The target is the uncharacterized HTH-type transcriptional regulator PH1916 from Pyrococcus horikoshii.

Target sequence: MPEILDKVDRRLLEELKNNARENIATLSKKLGIPRTTVHYRIKRLVEEGIIEKFTIKPNYKKLNLGTTAFILIRYDPDSGLTQREVAEQIARIPGVYEVHLVAGEWDLLLKVRASNAEEIGRIVIDKLREIRGVGQTVTMVSFVTVKEEI

Starting minibinder: GEAERQAYLAVLLPEAEEILEAVRRGEAGNKRSYYLYMVQVAFDELGGLDEEAEEEAARAFVNDETPGMIRAVRRLIAELRRARQ

The predicted pose of the binder on its target:
């Protein structure tokens, strides 16, 4: 059943997306509602699973992870592994940040981060291609990330 | 104002006690980041933690370190009880 979010809930979510460490007094002032109201709204959003986690957005370039690539993968059904099993193995590889089972000509789409294109290449050659069920891959190194939202 | 802040502090005490119980039972689960948020914002209302104590609390909740989480929540409960006057 879809959750019914009012304008206060939506604004609260936007404020927390911009600053997950925002304190109650500040939120109360910005939204024009009592601290107790902010408190119970956040609690409900967490309990209902609308807020999954309080986290940060790292500056990956400053962490020497400034090269992003997207990798398309064809799943090999003759591998003896299911597509989900292959995806779960890929998800354990350091440097792999997203794994998606996608529709169309390709079966998986990955987002990976590394220090440079050579390291992206090592993830493909030394890690991905070692996994049974990983067939053809196409690697697309991102030149510039123009927008990336949480 | 101050009356509204005091009403909020009164709500926080029983909820901090529930957090402590959940942490003691190993039942924090997916809510650890929310519990850390709760601890941090509650301490903001109480005048804050020194930098070292805040880092210790954050590390404990991030890394699922039960003794550290218990210490942070017990400290919060003690401060909330003191604030009740």
């Amino acid at each position: 059943m879809p959750e019914i979010l009012d304008k206060v809930d939506r604004r609260l979510l936007e404020e927390l997306k911009n600053n997950a460490r925002e304190n109650i007094a500040t939120l109360s002032k910005k939204l024009g509602i009592p601290r107790t109201t902010v408190h119970y709204r956040i609690k409900r959003l967490v309990e209902e699973g609308i807020i999954e986690k309080f986290t940060i957005k790292p500056n990956y370039k400053k962490l020497n992870l400034g090269t992003t690539a997207f990798i398309l993968i064809r799943y090999d059904p003759d591998s003896g592994l299911t597509q989900r099993e292959v995806a779960e193995q890929i998800a354990r590889i350091p440097g792999v940040y997203e794994v998606h089972l996608v529709a169309g000509e390709w079966d998986l789409l990955l987002k990976v981060r590394a220090s440079n294109a050579e390291e992206i290449g090592r993830i493909v050659i030394d890690k991905l291609r070692e996994i049974r069920g990983v067939g053809q891959t196409v690697t697309m190194v991102s030149f510039v990330t123009v927008k990336e939202e949480i | 104002g101050e009356a509204e802040r005091q009403a909020y502090l009164a709500v926080l005490l029983p909820e901090a006690e529930e957090i402590l119980e959940a942490v003691r039972r190993g039942e924090a689960g997916n809510k650890r980041s929310y519990y850390l948020y709760m601890v941090q914002v509650a301490f903001d209302e109480l005048g804050g933690l020194d930098e070292e104590a805040e880092e210790e609390a954050a590390r404990a909740f991030v890394n699922d370190e039960t003794p550290g989480m218990i210490r942070a929540v017990r400290r919060l409960i003690a401060e909330l009880r003191r604030a009740r006057q």

All structures and binding effects described here are computed predictions, and none has been measured.

## Candidate 1

G1S/R5E/Q40N alters the binder's G1, which grazes target R35, R5, which rests against it, and Q40, which hydrogen-bonds to target R21. If the binder takes on these mutations, its predicted engagement is roughly preserved, and the starting design remains the current lead. N40 loses R21 and E5 only brushes R35, but binder Y8 gains a hydrogen bond to target H39 and V11 meets target T36. The gains may offset the losses.

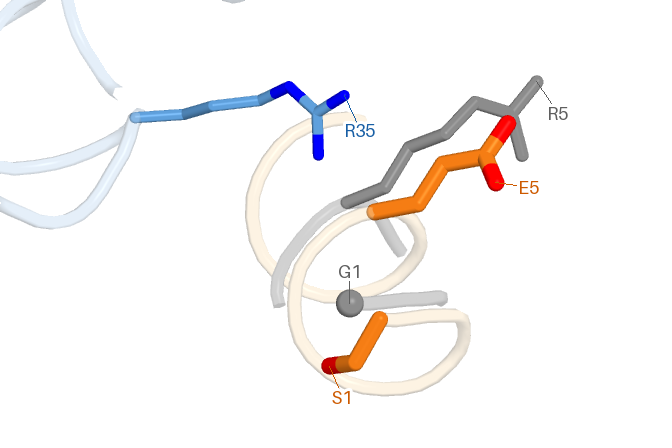
R5E and G1S near target R35, with old side chains gray, new ones orange and target residues blue. In every panel, a dashed line is a polar contact in that particular model; the text counts only contacts that most of the models share.

## Candidate 2

Q40M/V41D/A53S replaces Q40, the partner of target R21, along with V41, which lies against target N23 and I24, and A53, which has no stable contact. Provided these mutations are present, the binder's hold is expected to loosen greatly. No reliable bound arrangement emerges, so contacts cannot show which mutation is responsible.

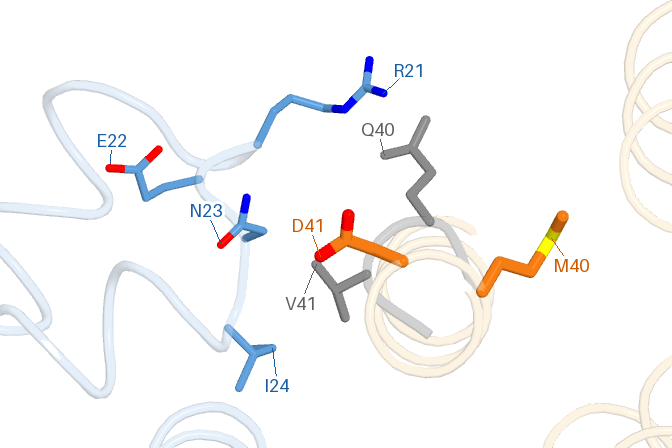
V41D and Q40M with target R21, E22, N23 and I24.

## Candidate 3

E4Q/Q40R/E54Y changes Q40 and two binder glutamates that form salt bridges, E4 with target R35 and E54 with target R21. For this combination, predicted binding is slightly lower. R40 hydrogen-bonds to the backbone of R21, but both bridges disappear, as does one from binder D44 to R21. The lost charge pairs may outweigh the new bond.

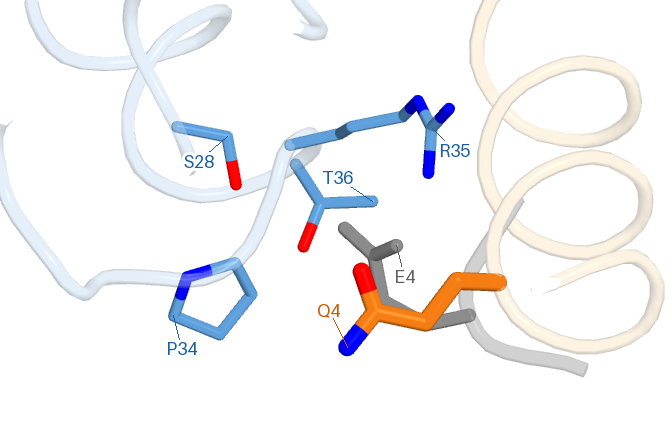
E4Q with target P34, R35 and T36.

## Candidate 4

E4I/S33F/V41Y/E45W affects E4 and E45, both paired with target R35, S33, which hydrogen-bonds to the backbone of target F54, and V41 beside target I24. With these mutations, modelled binding weakens sharply. The binder cannot be placed with confidence, perhaps because it loses polar anchors while having to accommodate three bulky aromatic side chains.

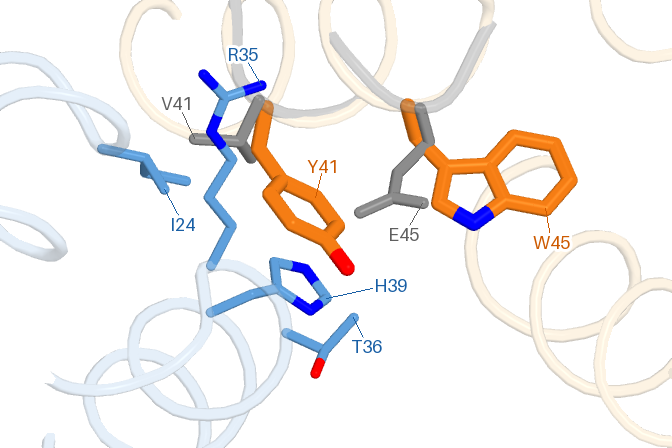
V41Y and E45W with target I24, R35, T36 and H39, the old binder overlaid on the new pose.

## Candidate 5

R5Q/S33F/Y37W changes R5 beside target R35, S33 beside target F54, and Y37, which nestles against target L16, I42 and F54 and hydrogen-bonds to the E22 backbone. With these introduced, predicted affinity falls steeply, and the bound geometry is uncertain. Neither new ring carries the hydroxyl of the residue it replaces, so lost bonds to the target backbone may contribute.

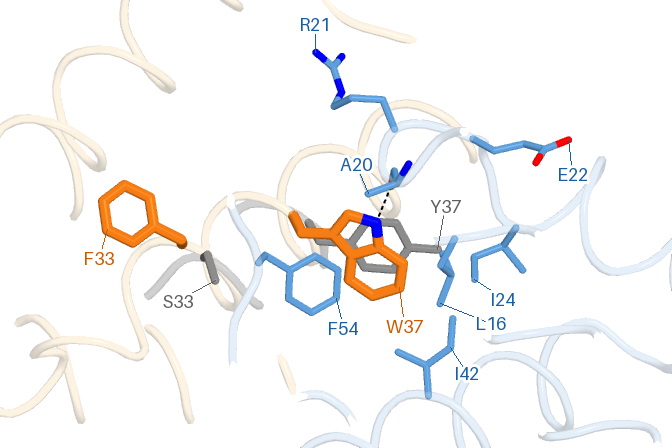
Y37W and S33F with target L16, E22, I42 and F54.

## Candidate 6

G1S/Q40R/V41D revisits G1 near target R35, Q40 at target R21 and V41 against target N23 and I24. The computed result is a gain in binding, and this candidate becomes the current lead.

D41 keeps contact with I24 and now hydrogen-bonds to its backbone, a role suited to a short carboxylate that can accept a bond from a backbone amide. Binder Y37 and M38 also close onto I24, and D44 hydrogen-bonds to N23. R40 lies against R21 despite their shared charge, while S1 still only grazes R35. The closer fit around I24 plausibly explains the gain, although V41D also appears in candidate 2, so any benefit seems to depend on the accompanying mutations.

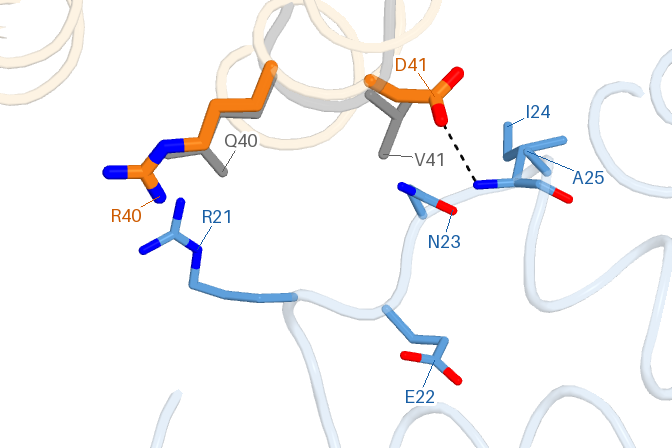
V41D and Q40R with target R21, N23, I24 and A25.

## Candidate 7

Y8E/I19L/Y37F/R40E changes Y8, which spans target I24, R35, T36 and H39, the non-contacting I19, Y37 with its bond to target E22, and R40 beside target R21. If the binder adopts this set, its engagement is predicted to be severely impaired. No convincing complex forms. Losing the broad ring of Y8 and the hydroxyl of Y37 could undermine both contacting helices.

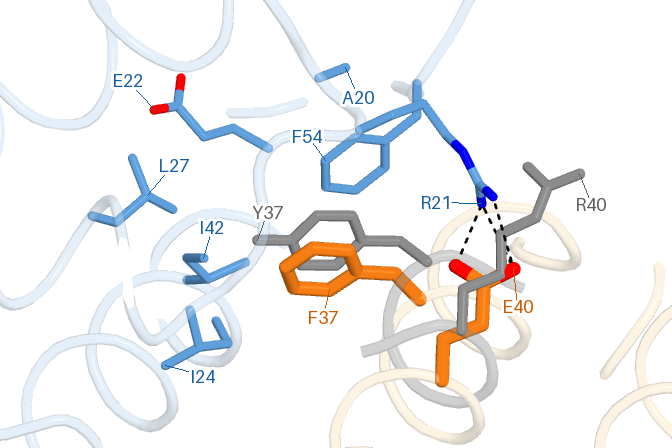
Y37F and R40E with target R21, E22, I24 and F54.

## Candidate 8

E15I/A16L/R40E/V73L replaces E15, which touches target H39 and forms a salt bridge with target K43, and R40 beside target R21. Binder A16 and V73 make no lasting contact. With all four present, the modelled hold loosens considerably. I15 still touches H39 and K43 but cannot pair charges, and E40 scarcely reaches R21 despite their opposite charges. Binder Y37 loses target L16 and D41 loses its backbone bond, suggesting a disturbed fit at the centre of the interface.

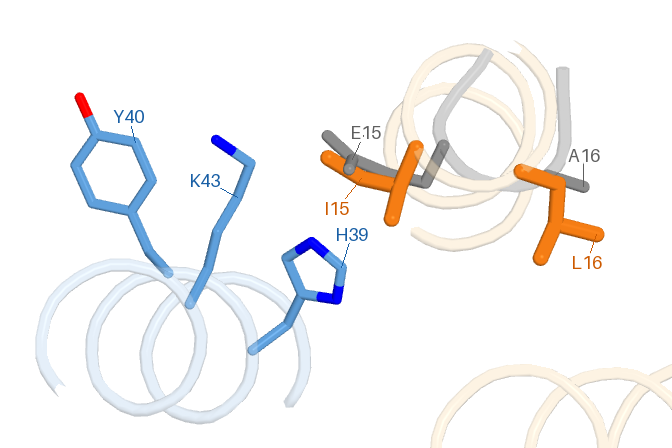
E15I and A16L with target H39, Y40 and K43.

## Candidate 9

A28V/F43Y/D64N/E79I changes two binder loop residues, A28 and D64, together with F43 in helix 2 and E79 in helix 4. None consistently touches the target. For this set, predicted binding is slightly higher, and all four mutations enter the current lead. The new residues also stay off the target, so contacts do not explain the gain. An effect on the binder's own fold is possible.

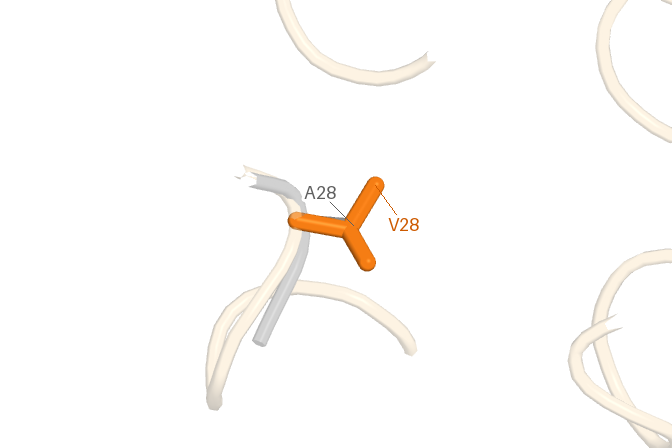
A28V, with no target residue close enough to be drawn.

## Candidate 10

V11Q/Y37A/D41Y alters V11, which rests on target H39 and Y40, Y37 in the target's hydrophobic patch, and D41 at the backbone of target I24. With these mutations, computed binding weakens greatly. Q11 shifts to target T36, and A37 retains only target F54. Y41 reaches target I24 and I42 but makes no backbone bond. A ring at position 41 apparently cannot make up for what is removed.

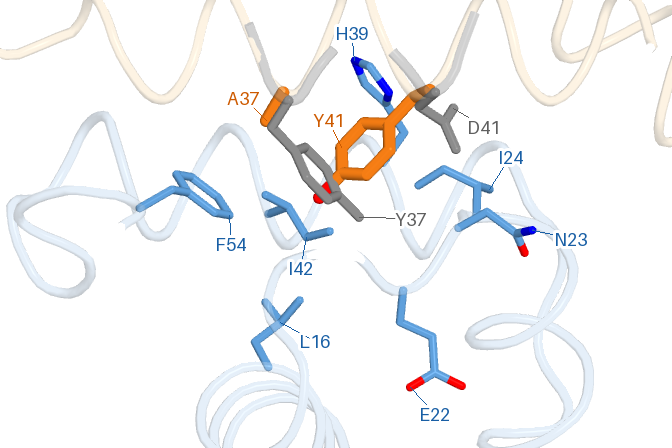
Y37A and D41Y with target L16, E22, I24, I42 and F54.

## Candidate 11

R5Y/Y34M/M38H/D41F replaces R5, now only brushing target R35, and three helix 2 residues. Y34 covers target I42, K43, V46 and F54, M38 meets target I24 and H39, and D41 bonds to I24. Once these mutations are introduced, predicted affinity drops sharply, with no dependable placement of the binder. Loss of the Y34 ring, added polarity at 38 and loss of the acceptor at 41 could each contribute.

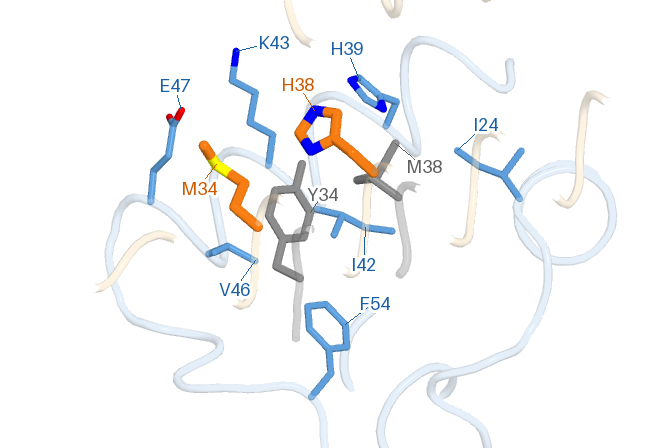
Y34M and M38H with target I24, H39, I42, K43, V46 and F54.

## Candidate 12

E4Q/M38N/E45D changes both glutamates paired with target R35, as well as M38 against target I24 and H39. The prediction is a large loss of binding, and the complex is poorly defined. Q4 is uncharged, D45 has less reach and N38 is short and polar, so both charge pairing and hydrophobic contact may suffer.

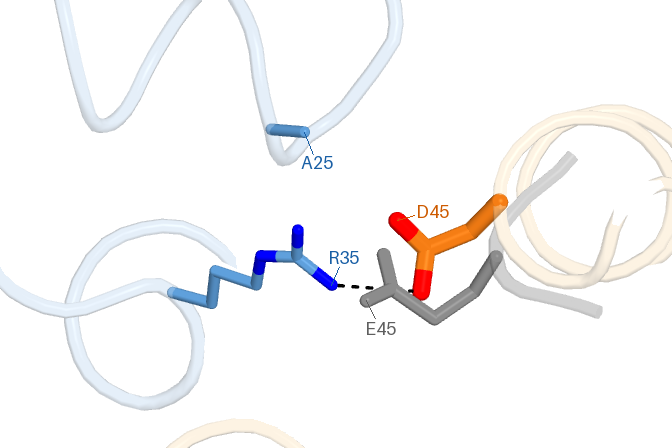
E45D with target A25 and R35.

## Candidate 13

E15D/S33W/M38H alters E15, which bonds to target H39 and K43, S33 at the backbone of target F54, and M38 against target I24 and H39. If the binder takes on these mutations, its engagement is expected to be much impaired. Without a trustworthy structure the cause is uncertain, though tryptophan may be too large where serine approaches the backbone.

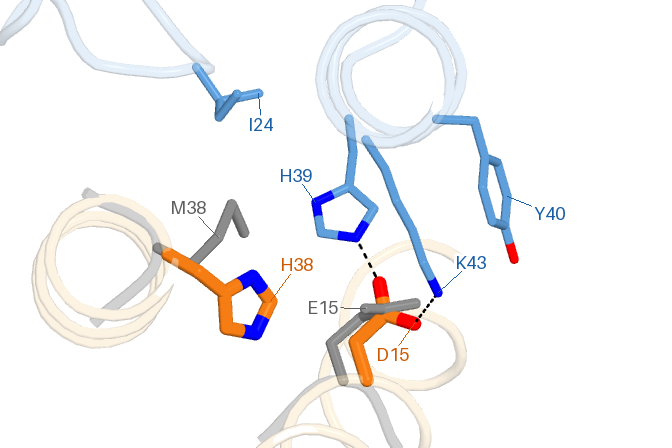
E15D and M38H with target I24, H39, Y40 and K43.

## Candidate 14

R5N/K31M/R40D removes three positive charges from the binder: R5 near target R35, K31 against target V46 and R40 against target R21. Provided all three mutations are present, the predicted hold loosens. N5 hydrogen-bonds to R35 and M31 keeps V46, but D40 hardly meets R21, and binder M38 leaves target I24 and H39. As in candidate 8, an acid at position 40 fails to pair with R21, suggesting that reach matters more there than opposite charge.

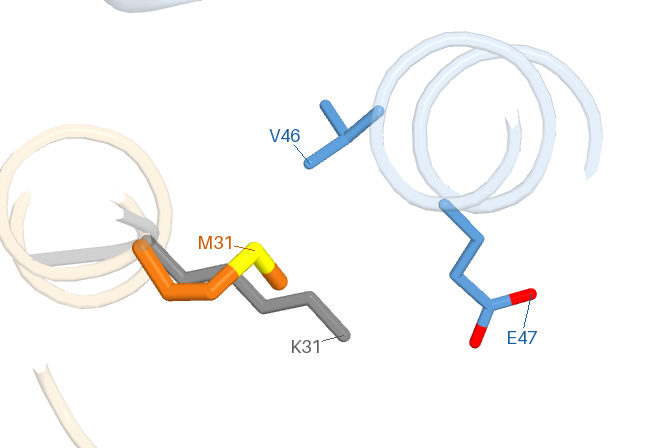
K31M with target V46 and E47.

## Candidate 15

Y8F/K31N/D41W changes Y8 against target I24, R35, T36 and H39, K31 against target V46, and D41 at I24. For these mutations, computed binding is far lower, and no clear binding mode appears. F8 preserves the ring, so exchanging the small acceptor D41 for tryptophan seems a likelier cause, although it is not tested alone.

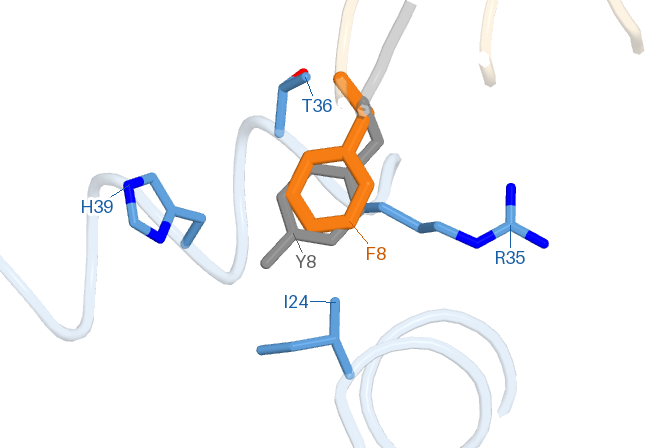
Y8F with target I24, R35, T36 and H39.

## Candidate 16

Y8W/V11I/Y37I/E45W replaces Y8 and V11, which both touch target H39, Y37 in the target's hydrophobic patch, and E45 opposite target R35. With this set, predicted binding weakens markedly, leaving the binder's position unresolved. All four replacements are hydrophobic, which suggests that nonpolar surface alone cannot substitute for matching shape and polar bonds.

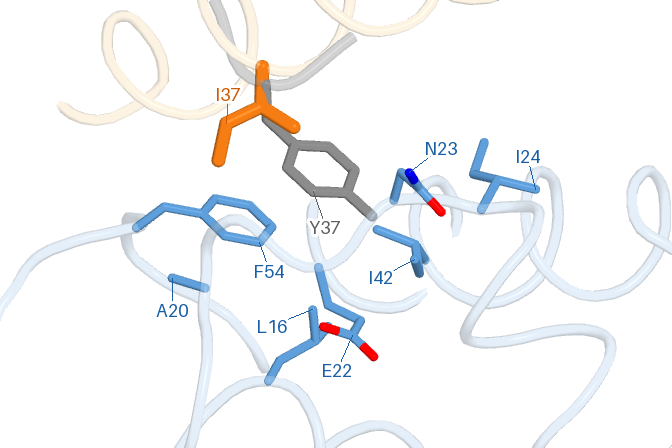
Y37I with target L16, E22, I24, I42 and F54.

## Candidate 17

E15I/S33D/Y37F changes E15 at target H39 and K43, plus S33 and Y37, which bond to the target backbone at F54 and E22 respectively. With these introduced, modelled affinity falls a long way, and no credible interface is found. Both hydroxyls are gone, as in candidate 5, again hinting that these backbone bonds matter.

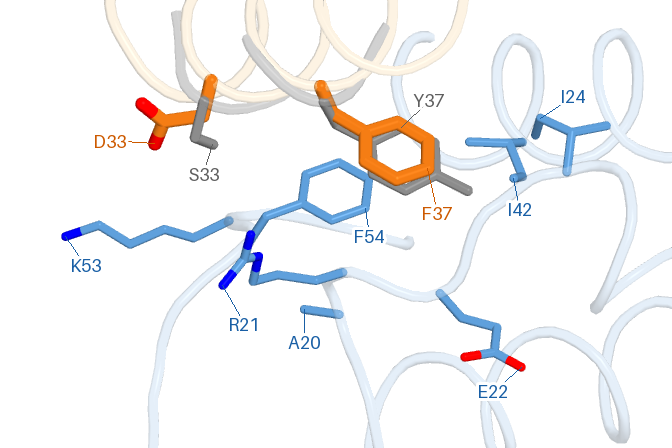
Y37F and S33D with target E22, I24, I42, K53 and F54.

## Candidate 18

E15A/E51P/R84L shortens E15, the partner of target H39 and K43, and changes E51 in helix 3 and R84 in helix 4, neither in regular contact with the target. The predicted result is a slight gain, and the mutations are carried forward. A15 only grazes H39, while binder V11 settles onto target T36 and D44 onto target N23. Binder E18 forms a salt bridge with K43 in this complex, which may make E15 dispensable. No single mutation can be credited.

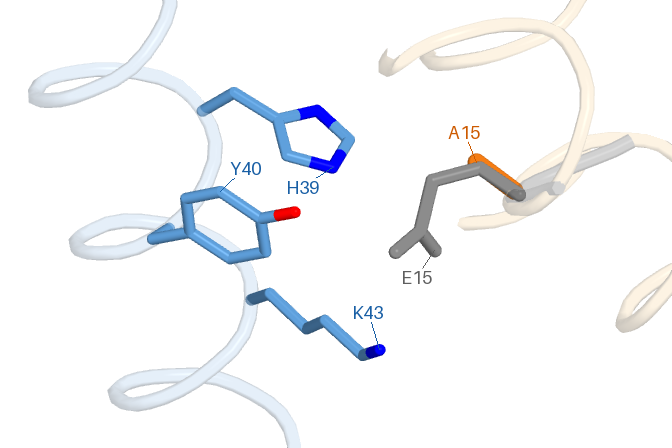
E15A with target H39, Y40 and K43.

## The resulting design and what the target favors

Candidate 18 is the best design overall and is predicted to bind far better than the start. It carries G1S/Q40R/V41D, A28V/F43Y/D64N/E79I and E15A/E51P/R84L.

Final sequence: SEAERQAYLAVLLPAAEEILEAVRRGEVGNKRSYYLYMVRDAYDELGGLDPEAEEEAARAFVNNETPGMIRAVRRLIAILRRALQ

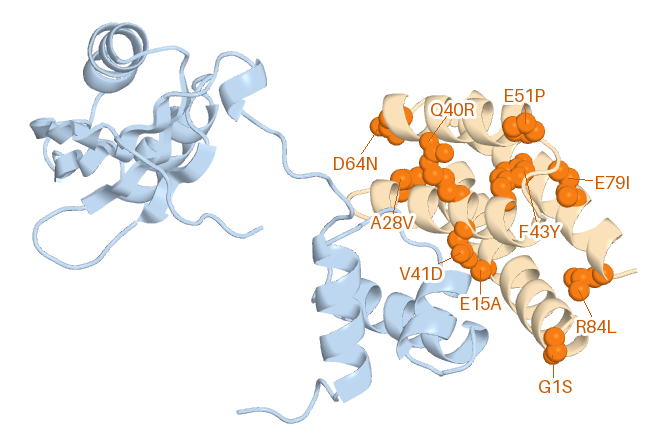
The final complex, with the target pale blue, the binder pale orange and side chains that differ from the start as orange spheres.

The predictions favor an interface built on three binder tyrosines. Y8 lies across target I24, R35, T36 and H39, Y34 covers target I42, K43, V46 and F54, and Y37 meets the hydrophobic patch of target L16, I24, I42 and F54. Binder V11 and M38 add nonpolar contact around target H39.

Three binder side chains hydrogen-bond to the target backbone: the small S33 to F54, Y37 to E22 and the short, acidic D41 to I24. Around them, the favored design places acids at 18, 44 and 45, facing target K43, N23 and R35, and a long arginine at 40 against target R21. Binder positions 1, 5 and 15 appear more forgiving.

Because mutations always come in groups, what to avoid is inferred from recurring patterns. The predictions disfavor designs that replace any of the three tyrosines, put aromatic bulk at 33, 41 or 45, make 38 polar, or place an acid at 40, however attractive the neighbouring target arginine makes that look.